# A minibinder against a DUF3499 protein, mutation by mutation

The target is a DUF3499 domain-containing protein from Actinomycetota, possibly just one domain of it. Its site spans strands, loops and a helix, and mixes aromatic and aliphatic side chains with exposed arginines.

Target sequence: MTGRHCSRTGCRAQAVVTLTYDYRDSLVAVGPLSPAPDPHGYDLCAEHDRRLLVPRGWDTVRYGAGPA

Starting binder, 93 residues: SKPKYMEILMLMMNEASDLEPELKRELKEGKPEAKEKLKILKEIMSILDKANKKGFDKMSEKELKNVVEKLIKKFEKLGPNAEEFVKMVKNML

Backbone model:
Amino acid sequence: MTGRHCSRTGCRAQAVVTLTYDYRDSLVAVGPLSPAPDPHGYDLCAEHDRRLLVPRGWDTVRYGAGPA
Amino acid sequence: SKPKYMEILMLMMNEASDLEPELKRELKEGKPEAKEKLKILKEIMSILDKANKKGFDKMSEKELKNVVEKLIKKFEKLGPNAEEFVKMVKNML
Repeated sequence: MTGRHCSRTGCRAQAVVTLTYDYRDSLVAVGPLSPAPDPHGYDLCAEHDRRLLVPRGWDTVRYGAGPA
Repeated sequence: SKPKYMEILMLMMNEASDLEPELKRELKEGKPEAKEKLKILKEIMSILDKANKKGFDKMSEKELKNVVEKLIKKFEKLGPNAEEFVKMVKNML
């Protein structure tokens, strides 16, 4: 089926980005919705992407044509 | 493992952020347990803030585990507001 939903508990919004965490490099990478679900990634809707909190000192790298 | 606990703590940071407006709305609606639940959420946020300021990468696996376990018990006290989240976190352990 087309479209995946946001991974946040109780959220039914359409996912628009996939986040992945690299704990070795203290990095959160945010990019276009991955082609397939990533067990170490999270699919987020635009609202939860906007509200995303990351640990102190971590870098967020945004790539591709993510949400505006 | 240490990466597992760090992942859970990051999820907890974001869940607490989502729950705050939900519980504030319940308080405005006059729900009888909302004030107590907000007090518990403030405790959760304080614990998360202290760990975050120390730096998750500077904490031992045992320290991270202890913080995660303490926070799970506090999230459980939020009842239905956090029930699905607590189940998810316990399955990650």

Every structure and outcome here comes from computer prediction, and none from an experiment.

The binder lays its first helix across the site, with further contacts from helix 2, the loop after it, and helix 4. Each step applies mutations to the incumbent, the best design so far, and is compared with it. All mutated positions are the binder's.

## Helix 1 and its flanking contacts

Step 1. Is the S17->E + P21->Y variant predicted to bind the target less well than the incumbent?

Result: No, about as well, and the incumbent stays. Binder S17 hydrogen bonds to target R51, while the longer glutamate rests against target L53 instead. Tyrosine at binder position 21 leans on R51, which proline only grazes. The lost and gained contacts may offset each other.

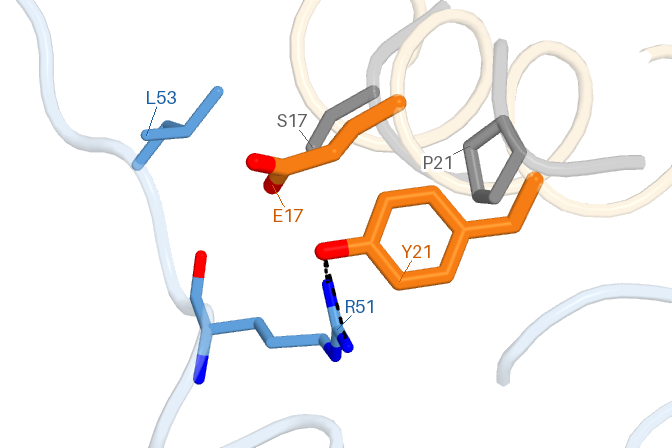
S17->E + P21->Y beside target R51 and L53, with old side chains gray, new ones orange and target residues blue. These views use one predicted model apiece and draw its polar contacts as dashes; only those that persist from model to model count as bonds in the text.

Step 2. True or false: N52->L + E84->D + M88->F strengthens predicted binding.

Result: False; it becomes much weaker. Binder N52, in helix 2, lies against target P55 and R56 and hydrogen bonds to the R56 backbone. Leucine has no polar group to offer and keeps only the P55 contact. In helix 4, the shorter D84 draws back from target T9, while F88 reaches target Y42. The lost backbone bond is a plausible cause, though the mutations are not separated.

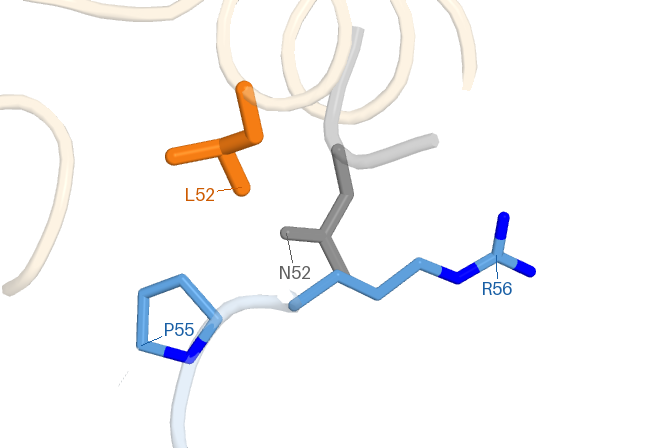
N52->L with target P55 and R56.

Step 3. Does L11->E + E84->D weaken or strengthen the binder's modelled grip?

Result: Neither, the grip is essentially unchanged, and the mutations are dropped. Glutamate keeps the contact that binder L11 makes with target Y42, and adds a salt bridge to target R8 and a hydrogen bond to target Y21. Binder D84 still touches target T9. New polar bonds need not bring a gain, perhaps because a charged group must shed water to make them.

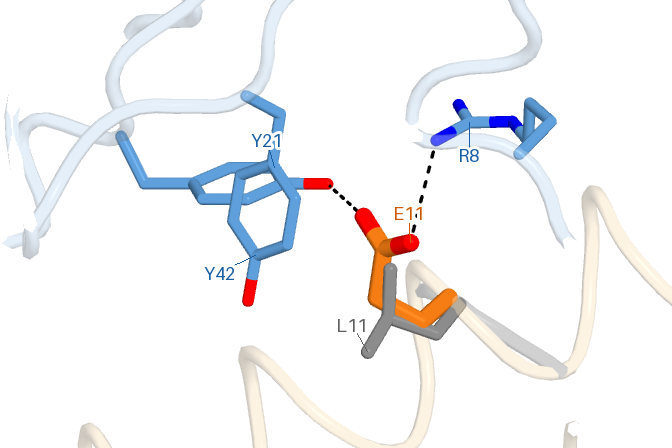
L11->E with target R8, Y21 and Y42.

Step 4. With N14->S + F85->Y, is the binder expected to become less sticky toward the target?

Result: Yes, far less, and the model cannot place it reliably. In the incumbent, binder N14 hydrogen bonds through its own backbone to target R8, and also bonds to the backbone of target L53 while lying against that residue. Serine may be too short to reach L53. Binder F85 only brushes target T9, but its mutation could share the blame.

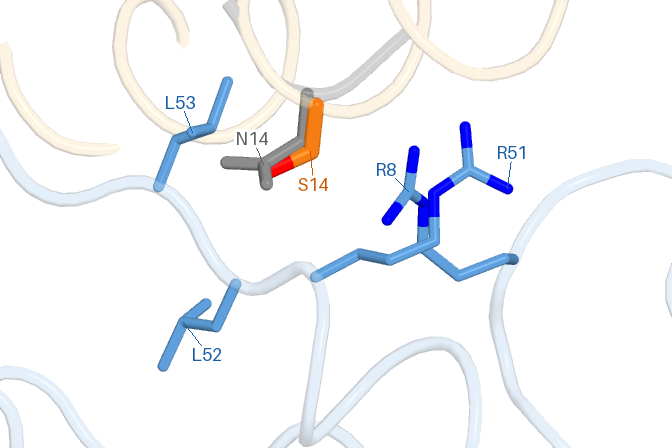
N14->S with target R8, R51, L52 and L53.

## The target's arginines and aromatic patch

Step 5. Does the P21->D + G55->E variant bind less well than the incumbent in the prediction?

Result: No, it binds better and becomes the incumbent. Neither the proline nor the glycine makes much contact. Now binder D21 forms a salt bridge with target R51, and loop residue E55 lies along target R56 and pairs with its charge. Binder F85 also settles against target T9. Placing acids beside exposed arginines probably helps, though we cannot divide the credit.

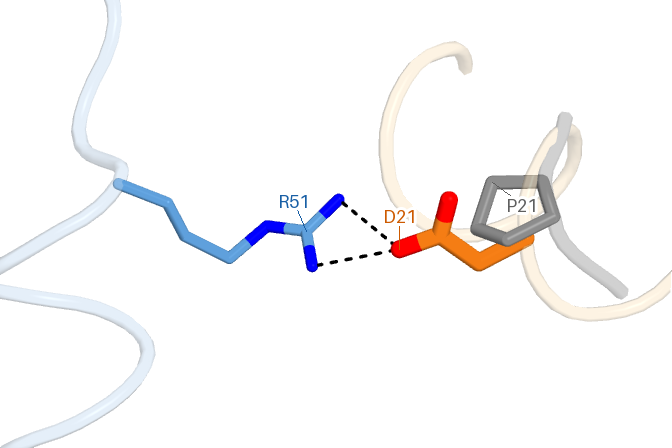
P21->D with target R51.

Step 6. True or false: M6->I + S17->E + K70->E strengthens computed binding.

Result: True, binding improves, and all three mutations carry forward. In the incumbent, binder M6 touches target Y23; the branched isoleucine touches both Y23 and W58, a good match for nonpolar rings. Binder position 17 again trades its hydrogen bonding with target R51 for contact with target L53, but this time D21 is there to engage R51. Binder position 70, in helix 3, has no lasting target contact either way.

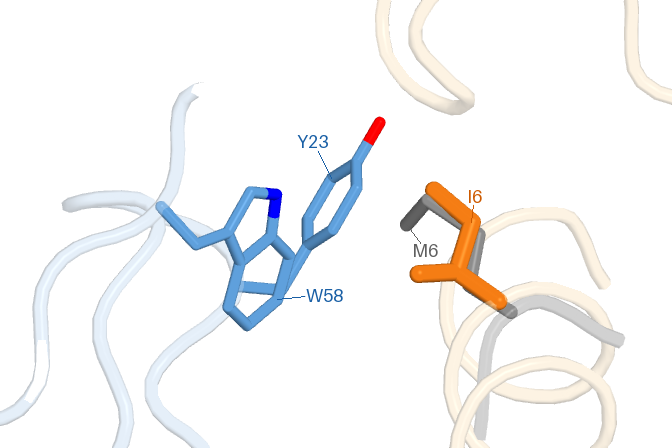
M6->I with target Y23 and W58.

Step 7. Would you expect E7->D + L11->T + E17->K to loosen or tighten the modelled grip?

Result: It loosens it. Binder D7 preserves the glutamate's contacts with target Y21 and Y42, including the hydrogen bond to Y42, but the small T11 scarcely reaches the Y42 ring that leucine covers. Binder K17 still meets target L53, while D18 loses some contact with target H48. Poorer coverage of Y42 may matter, as may a positive charge near target R51.

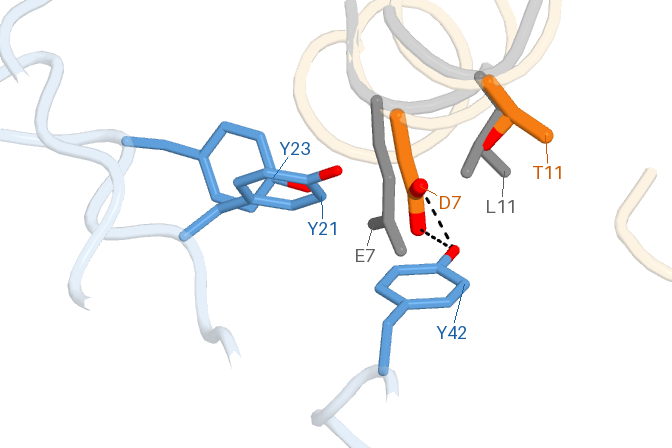
E7->D + L11->T with target Y21, Y23 and Y42.

Step 8. Does N14->I + E17->G + D57->I make the binder less sticky in the model?

Result: Yes, much less, with no trustworthy arrangement of the complex. Isoleucine cannot supply the side-chain hydrogen bonds that tie binder N14 to the target L53 backbone and binder D57 to target S26 and W58. Glycine removes the side chain facing L53 and tends to destabilize helices. Any of these could contribute.

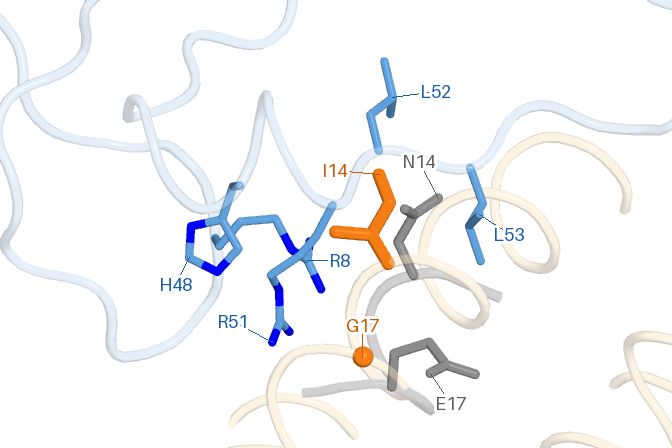
N14->I + E17->G with target R8, H48, R51, L52 and L53.

Step 9. Is the L11->Y + D18->Y + D21->Y variant computed to bind less well than the incumbent?

Result: Yes, less well. Binder D18 forms salt bridges with target R8 and R51 and hydrogen bonds to target H48. Tyrosine touches the same residues but makes none of those bonds, and at binder position 21 it lets go of R51. Binder Y11 still meets target Y42, although E7 loses that contact, and small gains elsewhere do not compensate. This basic patch seems to favor charge over bulk.

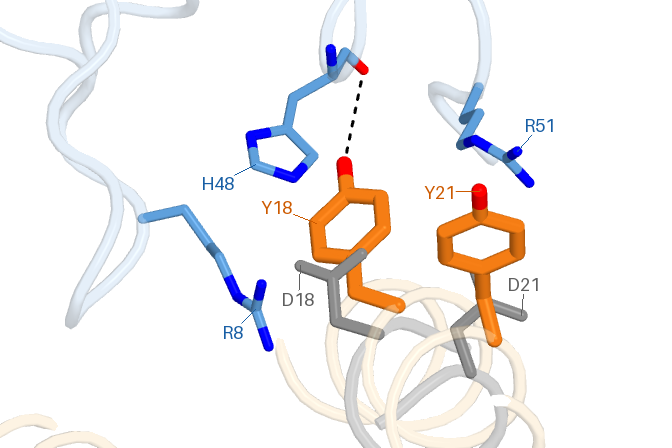
D18->Y + D21->Y with target R8, H48 and R51.

## The target's P55 loop and the Y23 edge

Step 10. True or false: E55->K + F56->A improves predicted binding.

Result: False; it gets far weaker. Lysine at binder position 55 still lies along target R56, but replaces a salt bridge with like charges side by side. Binder F56 covers target P55, a typical pairing of an aromatic ring with proline, and alanine cannot reach it. Both losses are plausible causes, and a new contact between binder M13 and target L53 does not offset them.

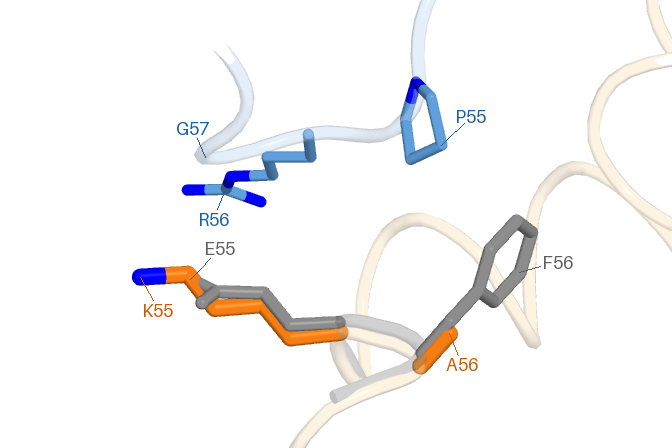
E55->K + F56->A with target P55, R56 and G57.

Step 11. What does M10->K + E17->L do to the computed grip: weaken it or strengthen it?

Result: It weakens it greatly, and the model finds no dependable binding position. Binder M10 sits against target Y21 and P55, so lysine likely forces a charge into nonpolar surroundings. Leucine at binder position 17 ought to suit target L53, which makes M10->K the stronger suspect, though it is not tested alone.

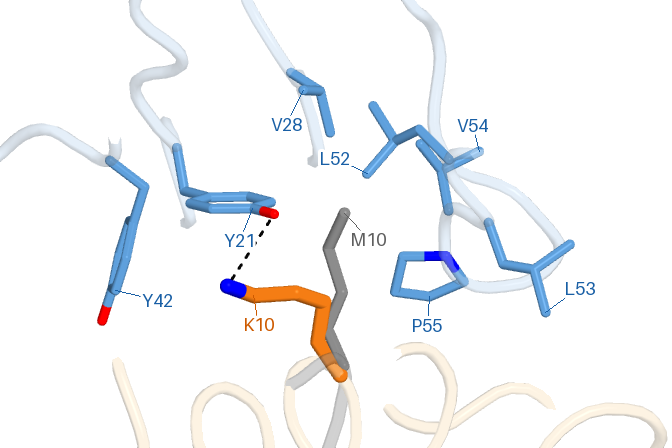
M10->K with target Y21, V28, Y42 and L52 through P55.

Step 12. With M13->Y + E84->Q, is the binder predicted to be less sticky?

Result: Yes, far less. Binder M13 lightly brushes target L53, V54 and P55, whereas tyrosine presses on L53. Binder Q84 retreats from target T9, and N52 loses some contact with target R56. A rigid ring may fit poorly where methionine can flex, but these modest shifts do not explain so large a drop.

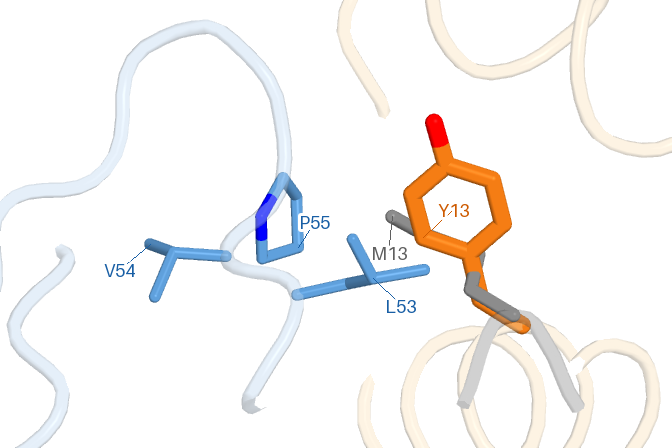
M13->Y with target L53, V54 and P55.

Step 13. Does the P3->N + K37->R variant bind less well than the incumbent, as modelled?

Result: No, it binds better and takes over as incumbent. Binder N3 touches target Y23 just as proline does, and position 37 stays off the interface. Elsewhere, binder M13 gains contact with target P55, while N52 loosens against target R56. The contacts offer no clear reason for the gain; the start of helix 1 may simply sit differently.

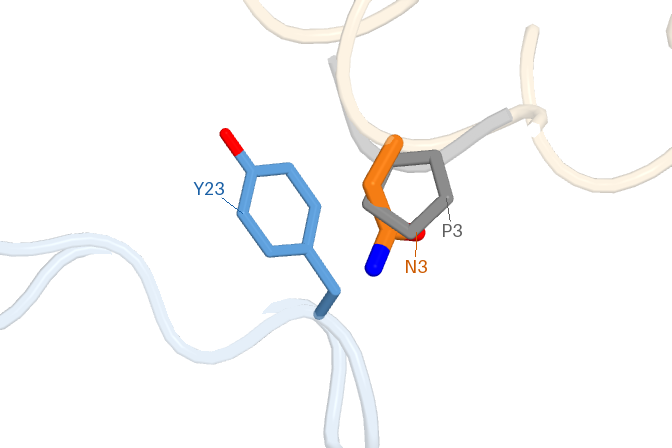
P3->N with target Y23.

Step 14. True or false: K53->Y + E55->W + E84->N strengthens binding in the prediction.

Result: False; binding gets weaker. Binder K53 hardly meets target R56, whereas tyrosine lies against it and adds a hydrogen bond from the binder backbone. Binder W55 extends the glutamate's R56 contact to target G57. However, binder N84 slips from target T9, and I6 loses target W58. Extra aromatic contact at the rim apparently fails to repay these losses and the removal of acidic charge.

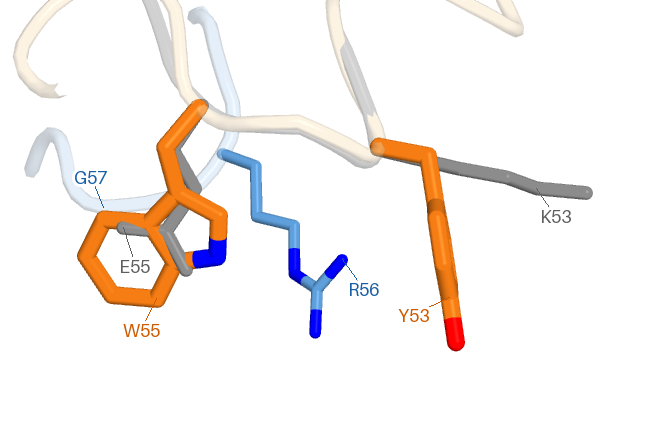
K53->Y + E55->W with target R56 and G57.

## The middle of helix 1

Step 15. Is D18->E + N52->P expected to weaken or strengthen the grip?

Result: It weakens it sharply. Binder E18 keeps target H48 and R51 but loses the aspartate's salt bridge to target R8. Binder N14 and E15 lose their polar bonds to R8 too, suggesting that side-chain length matters here as well as charge. Meanwhile, proline at binder position 52 gives up the hydrogen bond to the target R56 backbone and may distort helix 2. Either mutation could drive the drop.

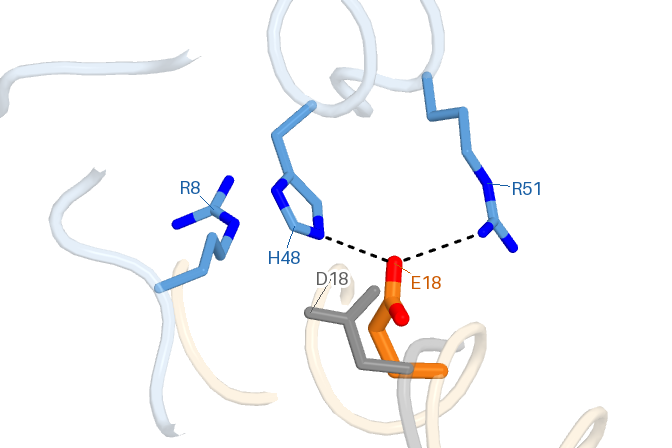
D18->E with target R8, H48 and R51.

Step 16. Does N3->P + E17->S leave the binder less sticky in the model?

Result: Yes, less sticky. Both mutations restore starting residues. Binder P3 still touches target Y23, and S17 regains its hydrogen bonding with target R51 while giving up target L53. Binder M10 moves from target W58 toward V28. The result supports keeping N3 and E17 together, without showing which matters more.

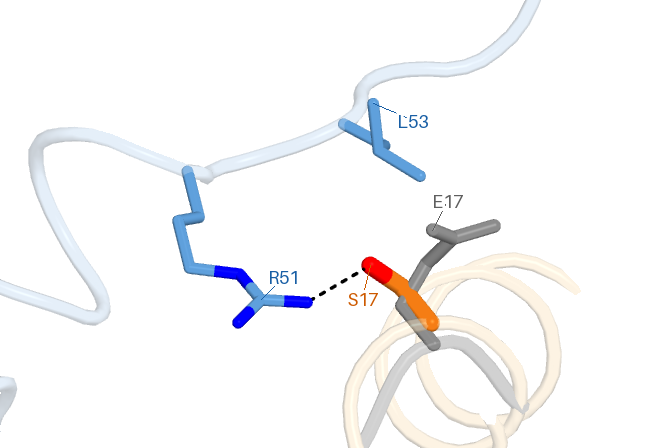
E17->S with target R51 and L53.

Step 17. Is the N14->H + E15->V variant predicted to bind less well than the incumbent?

Result: Yes, far less well. Like asparagine, binder H14 hydrogen bonds to target R8 and the L53 backbone, and it adds contact with target L52. Valine, however, removes the salt bridge from binder E15 to R8, and binder M13 leaves target P55. The missing charge and the bulkier ring are both possible causes.

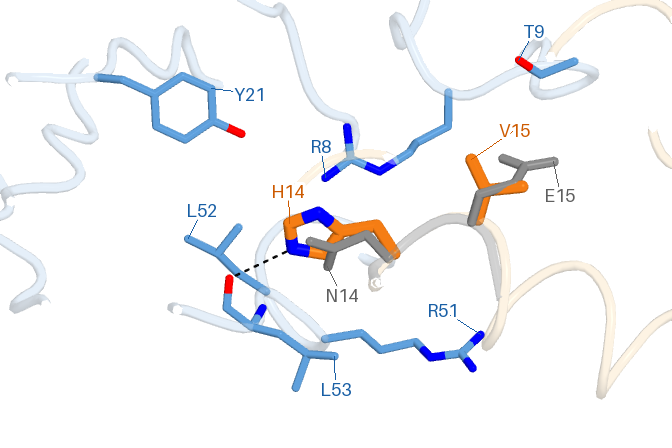
N14->H + E15->V with target R8, T9, Y21, R51, L52 and L53.

Step 18. True or false: N14->W + E55->D strengthens computed binding.

Result: False; it becomes much weaker. Binder W14 retains the hydrogen bonds to target R8 and L53 and spreads onto target L19 and L52. Binder D55 forms a salt bridge with target R56, which E55 only lies against in this incumbent. Yet binder E7 loses its hydrogen bond to target Y23, and M13 leaves target P55. The large ring may nudge helix 1 out of place despite its added contacts.

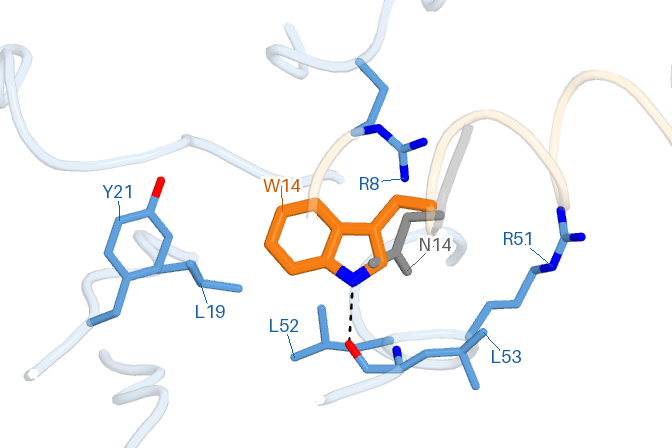
N14->W with target R8, L19, Y21, R51, L52 and L53.

## What this target wants from a binder

The best design overall comes from step 13 and carries P3->N + M6->I + S17->E + P21->D + K37->R + G55->E + K70->E. It is predicted to bind far better than the start, with a confidently modelled interface.

Final sequence: SKNKYIEILMLMMNEAEDLEDELKRELKEGKPEAKERLKILKEIMSILDKANKKEFDKMSEKELKNVVEELIKKFEKLGPNAEEFVKMVKNML

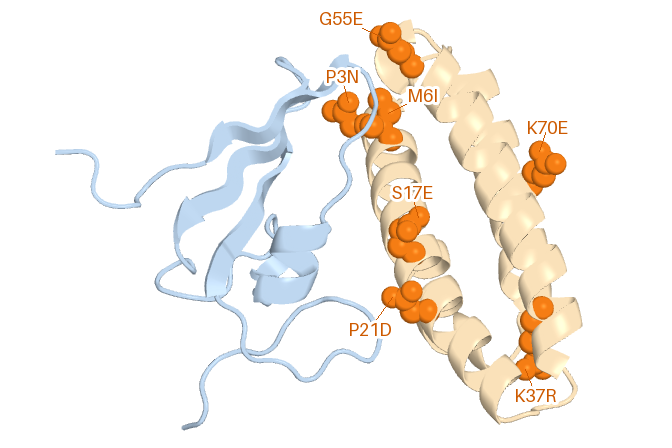
The whole final complex, with the target pale blue, the binder pale orange and side chains that differ from the start as orange spheres.

Since mutations always arrive in groups, preferences at single positions are inferences. The predictions favor acids facing the target's arginines: binder E15 at R8, a short D18 between R8, H48 and R51, D21 at R51, and E55 beside R56. They favor nonpolar side chains at binder I6, M10, M13 and F56, covering target Y21, Y23, P55 and W58. Binder L11 covers target Y42, though glutamate appears tolerated there.

They also favor compact amides that reach the target's backbone, binder N14 at L53 and N52 at R56; every variant replacing either fares far worse. Around these, the best design keeps binder N3 at target Y23, E7 at Y23 and Y42, E17 at L53, D57 at S26 and W58, and E84 at T9.

The predictions disfavor lysine at binder positions 10, 17 and 55, aromatic rings in place of the interface acids, and extra bulk at positions 13 and 14. On this target, more contact does not by itself bring better predicted binding.